Questions on a Minibinder for Gar1

The target is the H/ACA RNA-protein complex protein Gar1 from Methanothermococcus.

Target sequence: MKKVKLLHNLPNGRIIGRTNYQPKINTPIFLDSFGKKRLGKIYDIFGPLDRPYLNIIPASSALRDKALEKGEAFILQKGKKTKGKRKGSPRRK
Starting minibinder sequence: SLKERLVQRAKERLYGIFRDFVRAVRRAAREEGSPEAIREAERLIEEGDRALERAVESVVALLRQ

Every structure and every binding effect discussed here is computed from structural models; none has been measured.

1. Q: The starting design is our first template, the design each mutant is compared with. Lys11, on helix 1 of the binder, lies against the target's His8, and its side chain hydrogen-bonds to the backbone of the target's Asn9. Would K11L likely compromise the hold of the binder on the target? A: Unlikely; the predicted hold tightens, and K11L enters the template. Leu11 still rests against His8, but the hydrogen bond to Asn9 is gone. A plausible reason is that leucine, being nonpolar, is easier to bury than a charged lysine.

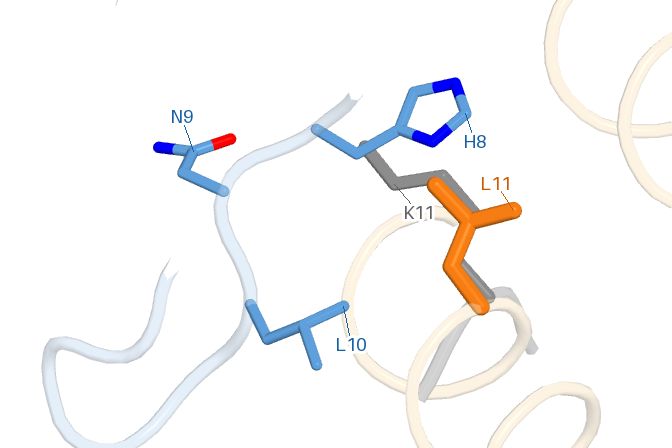
K11L, with the target's His8, Asn9 and Leu10; the old side chain is gray, the new one orange and the target's residues blue. Each close-up shows one of several predicted models, with close polar atoms joined by dashes; the text goes by what most predictions agree on, which may be fewer bonds.

2. Q: Now two replacements arrive together, Q8M on helix 1 and E46R on helix 2. Gln8 touches the target's Asn9 and Pro11. Glu46 touches Pro48, with its negative charge uncomfortably near the target's Asp50. Is this double mutant likely to gain or lose affinity for the target? A: Likely neither; the predicted affinity holds, and the template stays as it was. Met8 adds Leu10 to its neighbors, and Arg46 forms a salt bridge with Asp50, while the binder's Asp49 loses its salt bridge with the target's Arg51. Perhaps the gains and the loss offset each other.

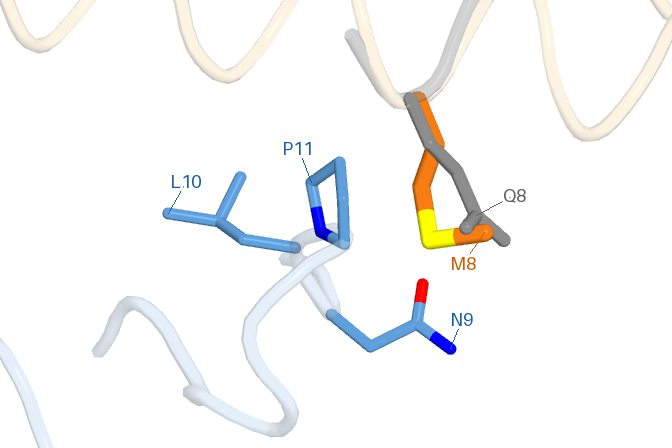
Q8M, with the target's Asn9, Leu10 and Pro11.

3. Q: Another pair: E12L on helix 1 and D49Y on helix 2. Glu12 lies against the target's Pro11. Asp49 does more: it forms salt bridges with the target's Arg18 and Arg51, touches Pro48 and Tyr53, and hydrogen-bonds to Tyr53. Does this mutant hurt the binder's binding? A: Yes, the prediction is much weaker binding, and neither replacement is kept. Leu12 reaches Leu10 as well as Pro11, and Tyr49 keeps hydrogen bonds to both arginines. What Tyr49 cannot supply is a negative charge to set against them, which may be the cost, though the pair doesn't show which replacement is to blame.

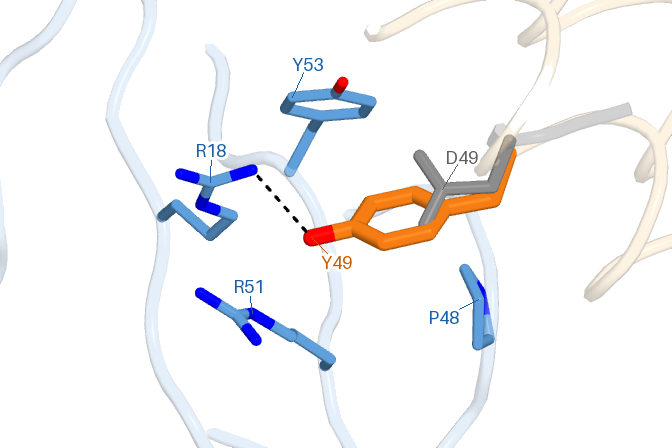
D49Y, with the target's Arg18, Pro48, Arg51 and Tyr53.

4. Q: Take position 49 alone, with D49T. The template still has Asp49, bridging to Arg18 and Arg51, hydrogen-bonded to Tyr53 and resting against Pro48 and Tyr53. Does the D49T mutant lose affinity for the target? A: Yes, affinity is predicted to fall, and the template keeps Asp49. Thr49 touches only Pro48. Nearby, the binder's Phe18 lets go of Pro48 and its Glu42 lets go of Leu49. Threonine is polar but uncharged, so the likely reason is the loss of the charge pairing with the arginines.

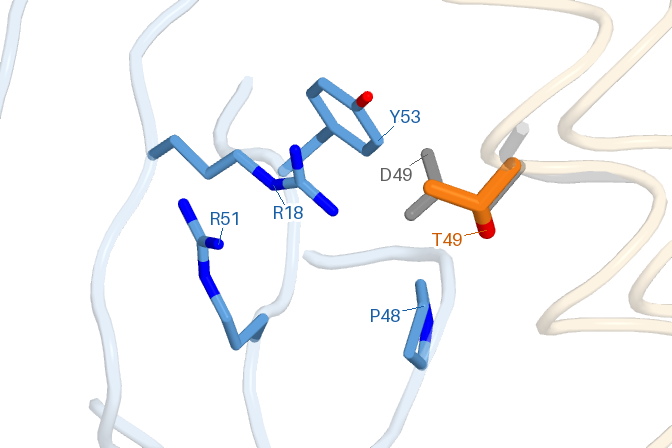
D49T, with the target's Arg18, Pro48, Arg51 and Tyr53.

5. Q: Glu32 sits near the end of helix 1 and has no lasting contact with the target. Is E32A expected to increase the affinity of the binder? A: Yes, an increase is predicted, and E32A joins K11L in the template. Ala32 doesn't touch the target either, so the contacts leave this gain unexplained.

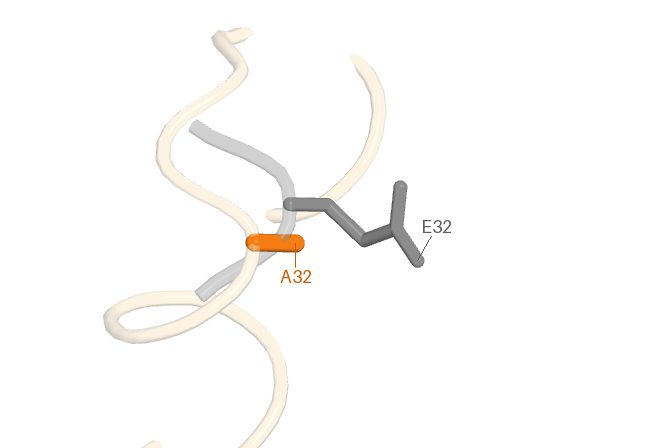
E32A, where no target residue is close enough to be drawn.

6. Q: Arg9, on helix 1, makes only glancing contact with the target's Pro11. Is it correct to say that the R9F mutant outperforms the template in binding the target? A: Incorrect; the two are predicted to be on par, and Arg9 stays. Phe9 does settle against Pro11, so a new contact forms without a predicted benefit. Possibly what the ring gains there is offset by the exposure of a greasy side chain to water.

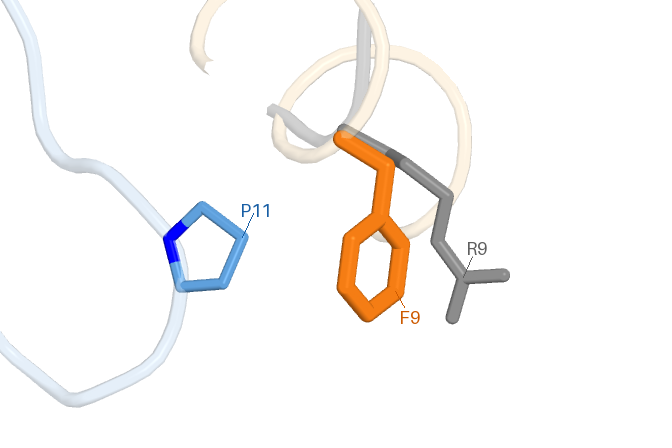
R9F, with the target's Pro11.

7. Q: Phe18, on helix 1, touches four target residues: Phe46 and Tyr53 on strands, Gly47 and Pro48 in a loop. Would F18W, one aromatic for a larger one, likely compromise the hold of the binder on the target? A: Yes, and by a wide margin in the prediction; Phe18 stays. Trp18 keeps Phe46 and Tyr53 but loses Gly47 and Pro48. The larger ring system probably doesn't fit the space that phenylalanine fills.

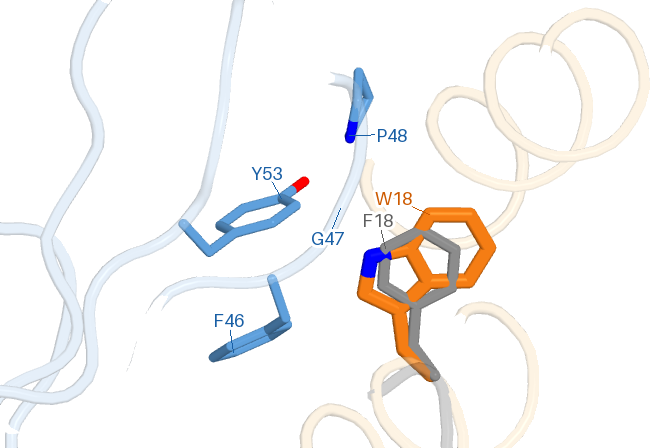
F18W, with the target's Phe46, Gly47, Pro48 and Tyr53.

8. Q: Back to helix 2. In the current template Asp49 forms a salt bridge with Arg18, hydrogen-bonds to Tyr53, and lies against Pro48 and Tyr53. Is the D49M mutant likely to gain or lose affinity for the target? A: Likely to lose it, by the prediction, so Asp49 remains. Met49 still touches Arg18, Pro48 and Tyr53, yet the salt bridge and the hydrogen bond are gone, as is the contact between the binder's Glu42 and Leu49. Touching the same residues is apparently not enough; methionine has no charge to offer Arg18.

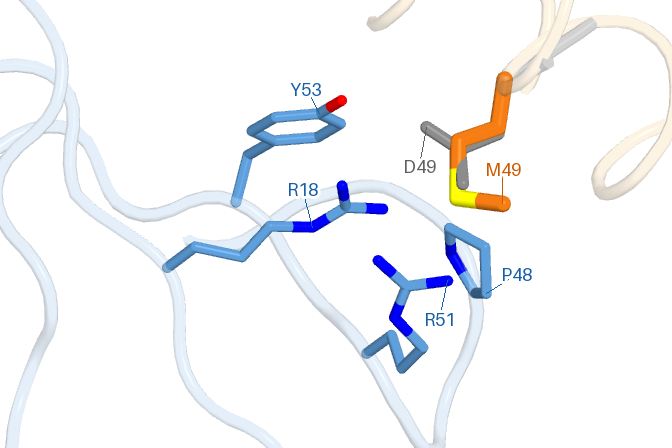
D49M, with the target's Arg18, Pro48, Arg51 and Tyr53.

9. Q: Phe18 again, with its contacts to Phe46, Gly47, Pro48 and Tyr53, but now the replacement is acidic. Does F18E hurt the binder's binding? A: Yes, weaker binding is predicted, and the template is unchanged. Glu18 keeps Phe46 and Tyr53 and loses Gly47 and Pro48, the same two contacts that tryptophan lost. That shared loss is a reasonable explanation for both results, and a charge among largely nonpolar neighbors is unlikely to help.

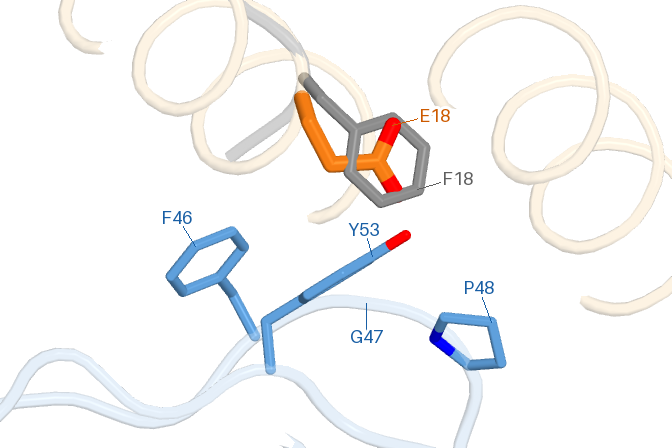
F18E, with the target's Phe46, Gly47, Pro48 and Tyr53.

10. Q: Tyr15, on helix 1, hydrogen-bonds to the target's His8 and lies against His8, Ile16, Phe46 and Tyr53. Does the Y15M mutant lose affinity for the target? A: Yes, a large loss is predicted, and Tyr15 stays. Met15 touches all four of the same residues, but without the hydrogen bond and without an aromatic ring. Either absence could be responsible, and this mutant alone cannot separate them.

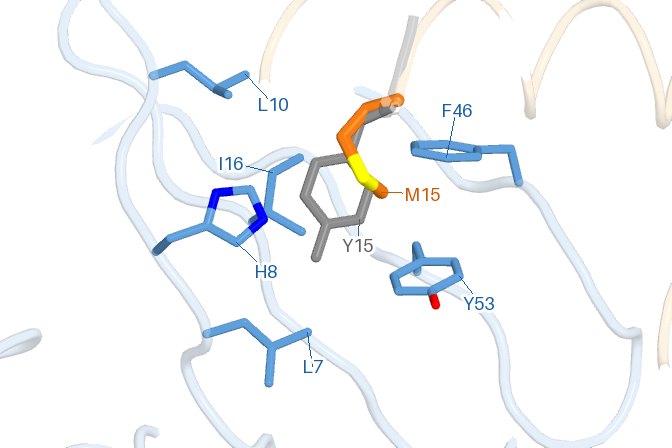
Y15M, with the target's Leu7, His8, Leu10, Ile16, Phe46 and Tyr53.

11. Q: Glu12, on helix 1, rests against the target's Pro11. Is E12W expected to increase the affinity of the binder for the target? A: No; no change is predicted, and Glu12 is retained. Trp12 also rests against Pro11 and picks up no other target residue. The bulky aromatic seems to do the same modest job as the glutamate.

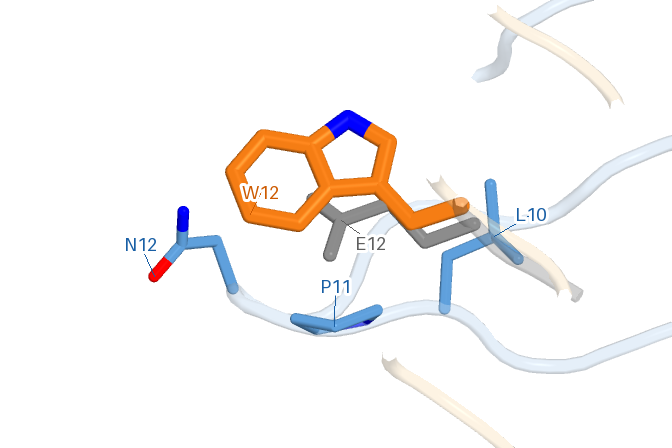
E12W, with the target's Leu10, Pro11 and Asn12.

12. Q: The pair Q8M and E46R returns, this time on a template that carries E32A. Here Gln8 touches only Pro11, and Glu46 still has its like charge close to Asp50. Is it correct to say that this double mutant outperforms the template in binding the target? A: Correct; it is predicted to bind better, and both replacements join the template. Met8 now lies against Asn9, Leu10 and Pro11. Arg46 makes no lasting contact, and Tyr15 no longer rests against His8, though their hydrogen bond remains. Methionine's nonpolar reach and the removal of a repelling charge may both help, but the pair gives neither sole credit. Since the same pair made no difference earlier, the gain deserves some caution.

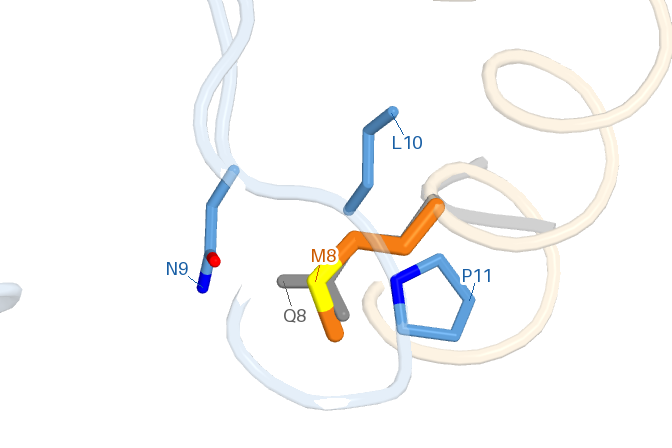
Q8M on the later template, with the target's Asn9, Leu10 and Pro11.

13. Q: Ile45, on helix 2, sits against the target's Gly47 and Pro48. Would I45V, a slightly smaller side chain of the same type, likely compromise the hold of the binder on the target? A: Unlikely; the predicted hold stays the same, and the template keeps Ile45. Val45 touches the same two residues. Both side chains are branched and nonpolar, which probably explains the tolerance.

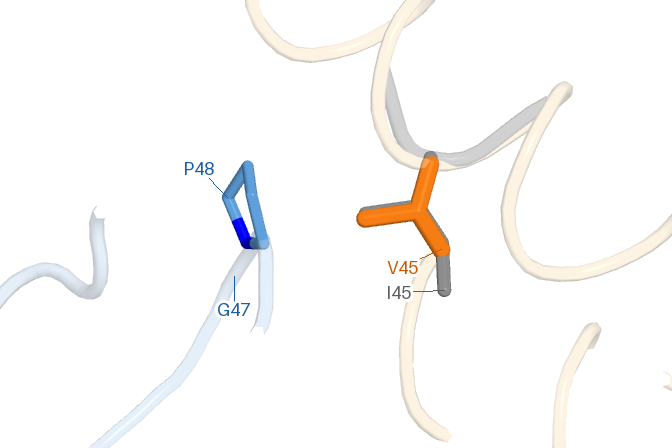
I45V, with the target's Gly47 and Pro48.

14. Q: Tyr15 now hydrogen-bonds to His8 and touches Ile16, Phe46 and Tyr53. Y15F removes only the hydroxyl group. Is this mutant likely to gain or lose affinity for the target? A: Likely neither; predicted affinity holds, and Tyr15 stays. Phe15 gives up the hydrogen bond but lies against His8, Ile16, Phe46 and Tyr53, and the binder's Val56 also comes to touch His8. Set beside the methionine mutant, this suggests that the aromatic ring matters more here than the hydroxyl.

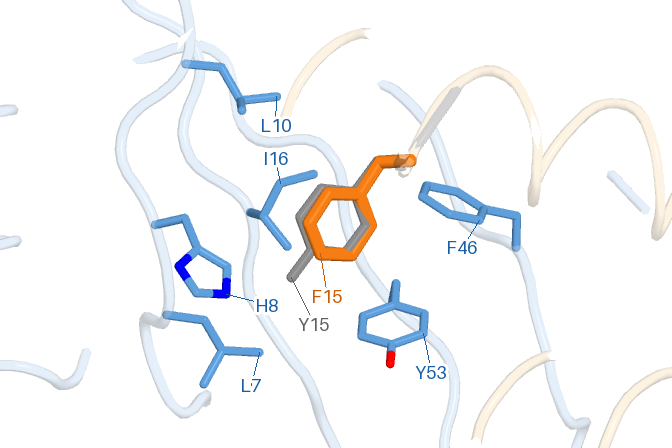
Y15F, with the target's Leu7, His8, Leu10, Ile16, Phe46 and Tyr53.

15. Q: Two replacements on helix 1: E12R and V22A. Glu12 rests against Pro11, and Val22 against Gly47. Does this mutant hurt the binder's binding? A: Yes, a large loss is predicted, and neither replacement is kept. The binder is modelled in a different position on the target, where Arg12 touches Ile45 and forms a salt bridge with Asp44, while Ala22 only grazes Leu49. The new salt bridge evidently doesn't make up for the shift. Reversed charge at 12 or lost bulk at 22 could contribute, and the pair leaves that open.

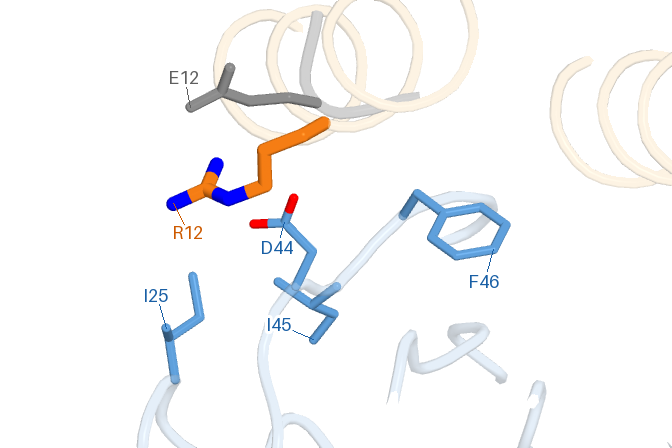
E12R, with the target's Ile25, Asp44, Ile45 and Phe46, the old binder laid onto the new pose.

16. Q: Arg19, on helix 1, forms a salt bridge with the target's Asp44 and lies against Phe46. Does the R19Y mutant lose affinity for the target? A: No, affinity is predicted to be preserved, without a gain, so Arg19 stays. Tyr19 hydrogen-bonds to Asp44 and touches both Asp44 and Phe46, and the binder's Tyr15 regains its contact with His8. Tyrosine probably compensates for the missing charge with a polar group and an aromatic face.

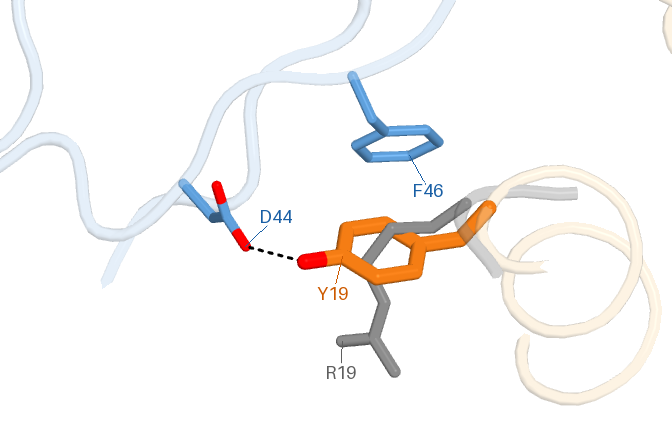
R19Y, with the target's Asp44 and Phe46.

17. Q: The last pair is R9K on helix 1 and L52P on helix 2. Arg9 only grazes Pro11; Leu52 lies against the target's Tyr53. Is this mutant expected to increase the affinity of the binder for the target? A: No; a large decrease is predicted, and the template stands. Lys9 grazes Pro11 just as arginine did, while Pro52 hardly meets Tyr53. Met8 loses Leu10 and Val22 loses Gly47, although Tyr15 gains His8 and Leu10, and Arg46 gains a salt bridge with Asp50. Proline tends to disrupt helices, so L52P is the likelier culprit, but it was not tried alone.

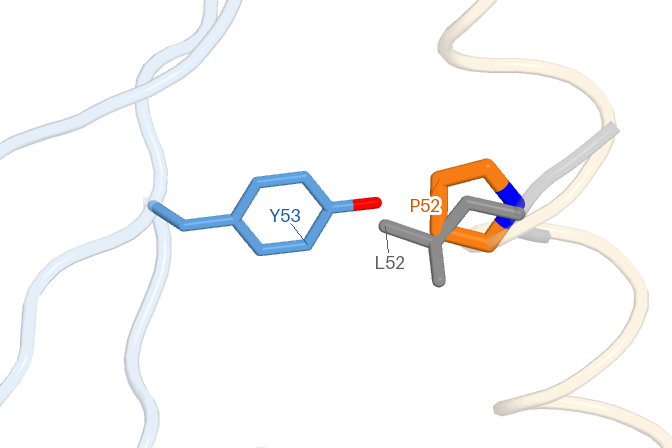
L52P, with the target's Tyr53.

The template now standing is the best design overall, predicted to bind far better than the start. It carries Q8M, K11L, E32A and E46R.

Final sequence: SLKERLVMRALERLYGIFRDFVRAVRRAAREAGSPEAIREAERLIREGDRALERAVESVVALLRQ

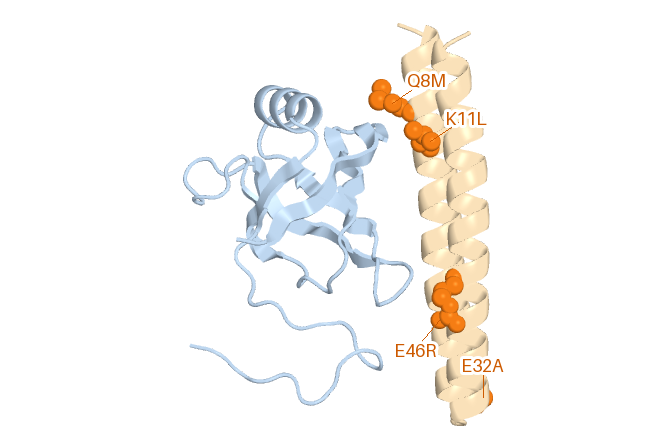
The whole final complex, target pale blue and binder pale orange, with the side chains that differ from the start as orange spheres.

What does this target want from a binder? The predictions favor an aromatic ring at binder position 15, facing His8, Ile16, Phe46 and Tyr53; the hydroxyl appears optional. At 18 they favor phenylalanine, which reaches Gly47 and Pro48 where tryptophan and glutamate do not. At 49 they favor aspartate, whose negative charge suits Arg18; tyrosine, threonine and methionine all accompany losses, though tyrosine was tried only alongside E12L. Leucine is favored over lysine at 11, beside His8. At 19, either arginine or tyrosine can serve Asp44 and Phe46, and at 45 a branched nonpolar side chain suits Gly47 and Pro48.

Methionine at 8 and arginine at 46 look useful together, with their separate shares unknown. Positions 9 and 12 seem forgiving of an aromatic replacement, but gain nothing from it. The benefit of alanine at 32 has no explanation in the contacts. What the predictions advise against is removing the charge at 49, changing the size or polarity of Phe18, and giving up the ring at 15. Proline at 52, and arginine at 12 combined with alanine at 22, also look unwise, though those losses came from paired replacements.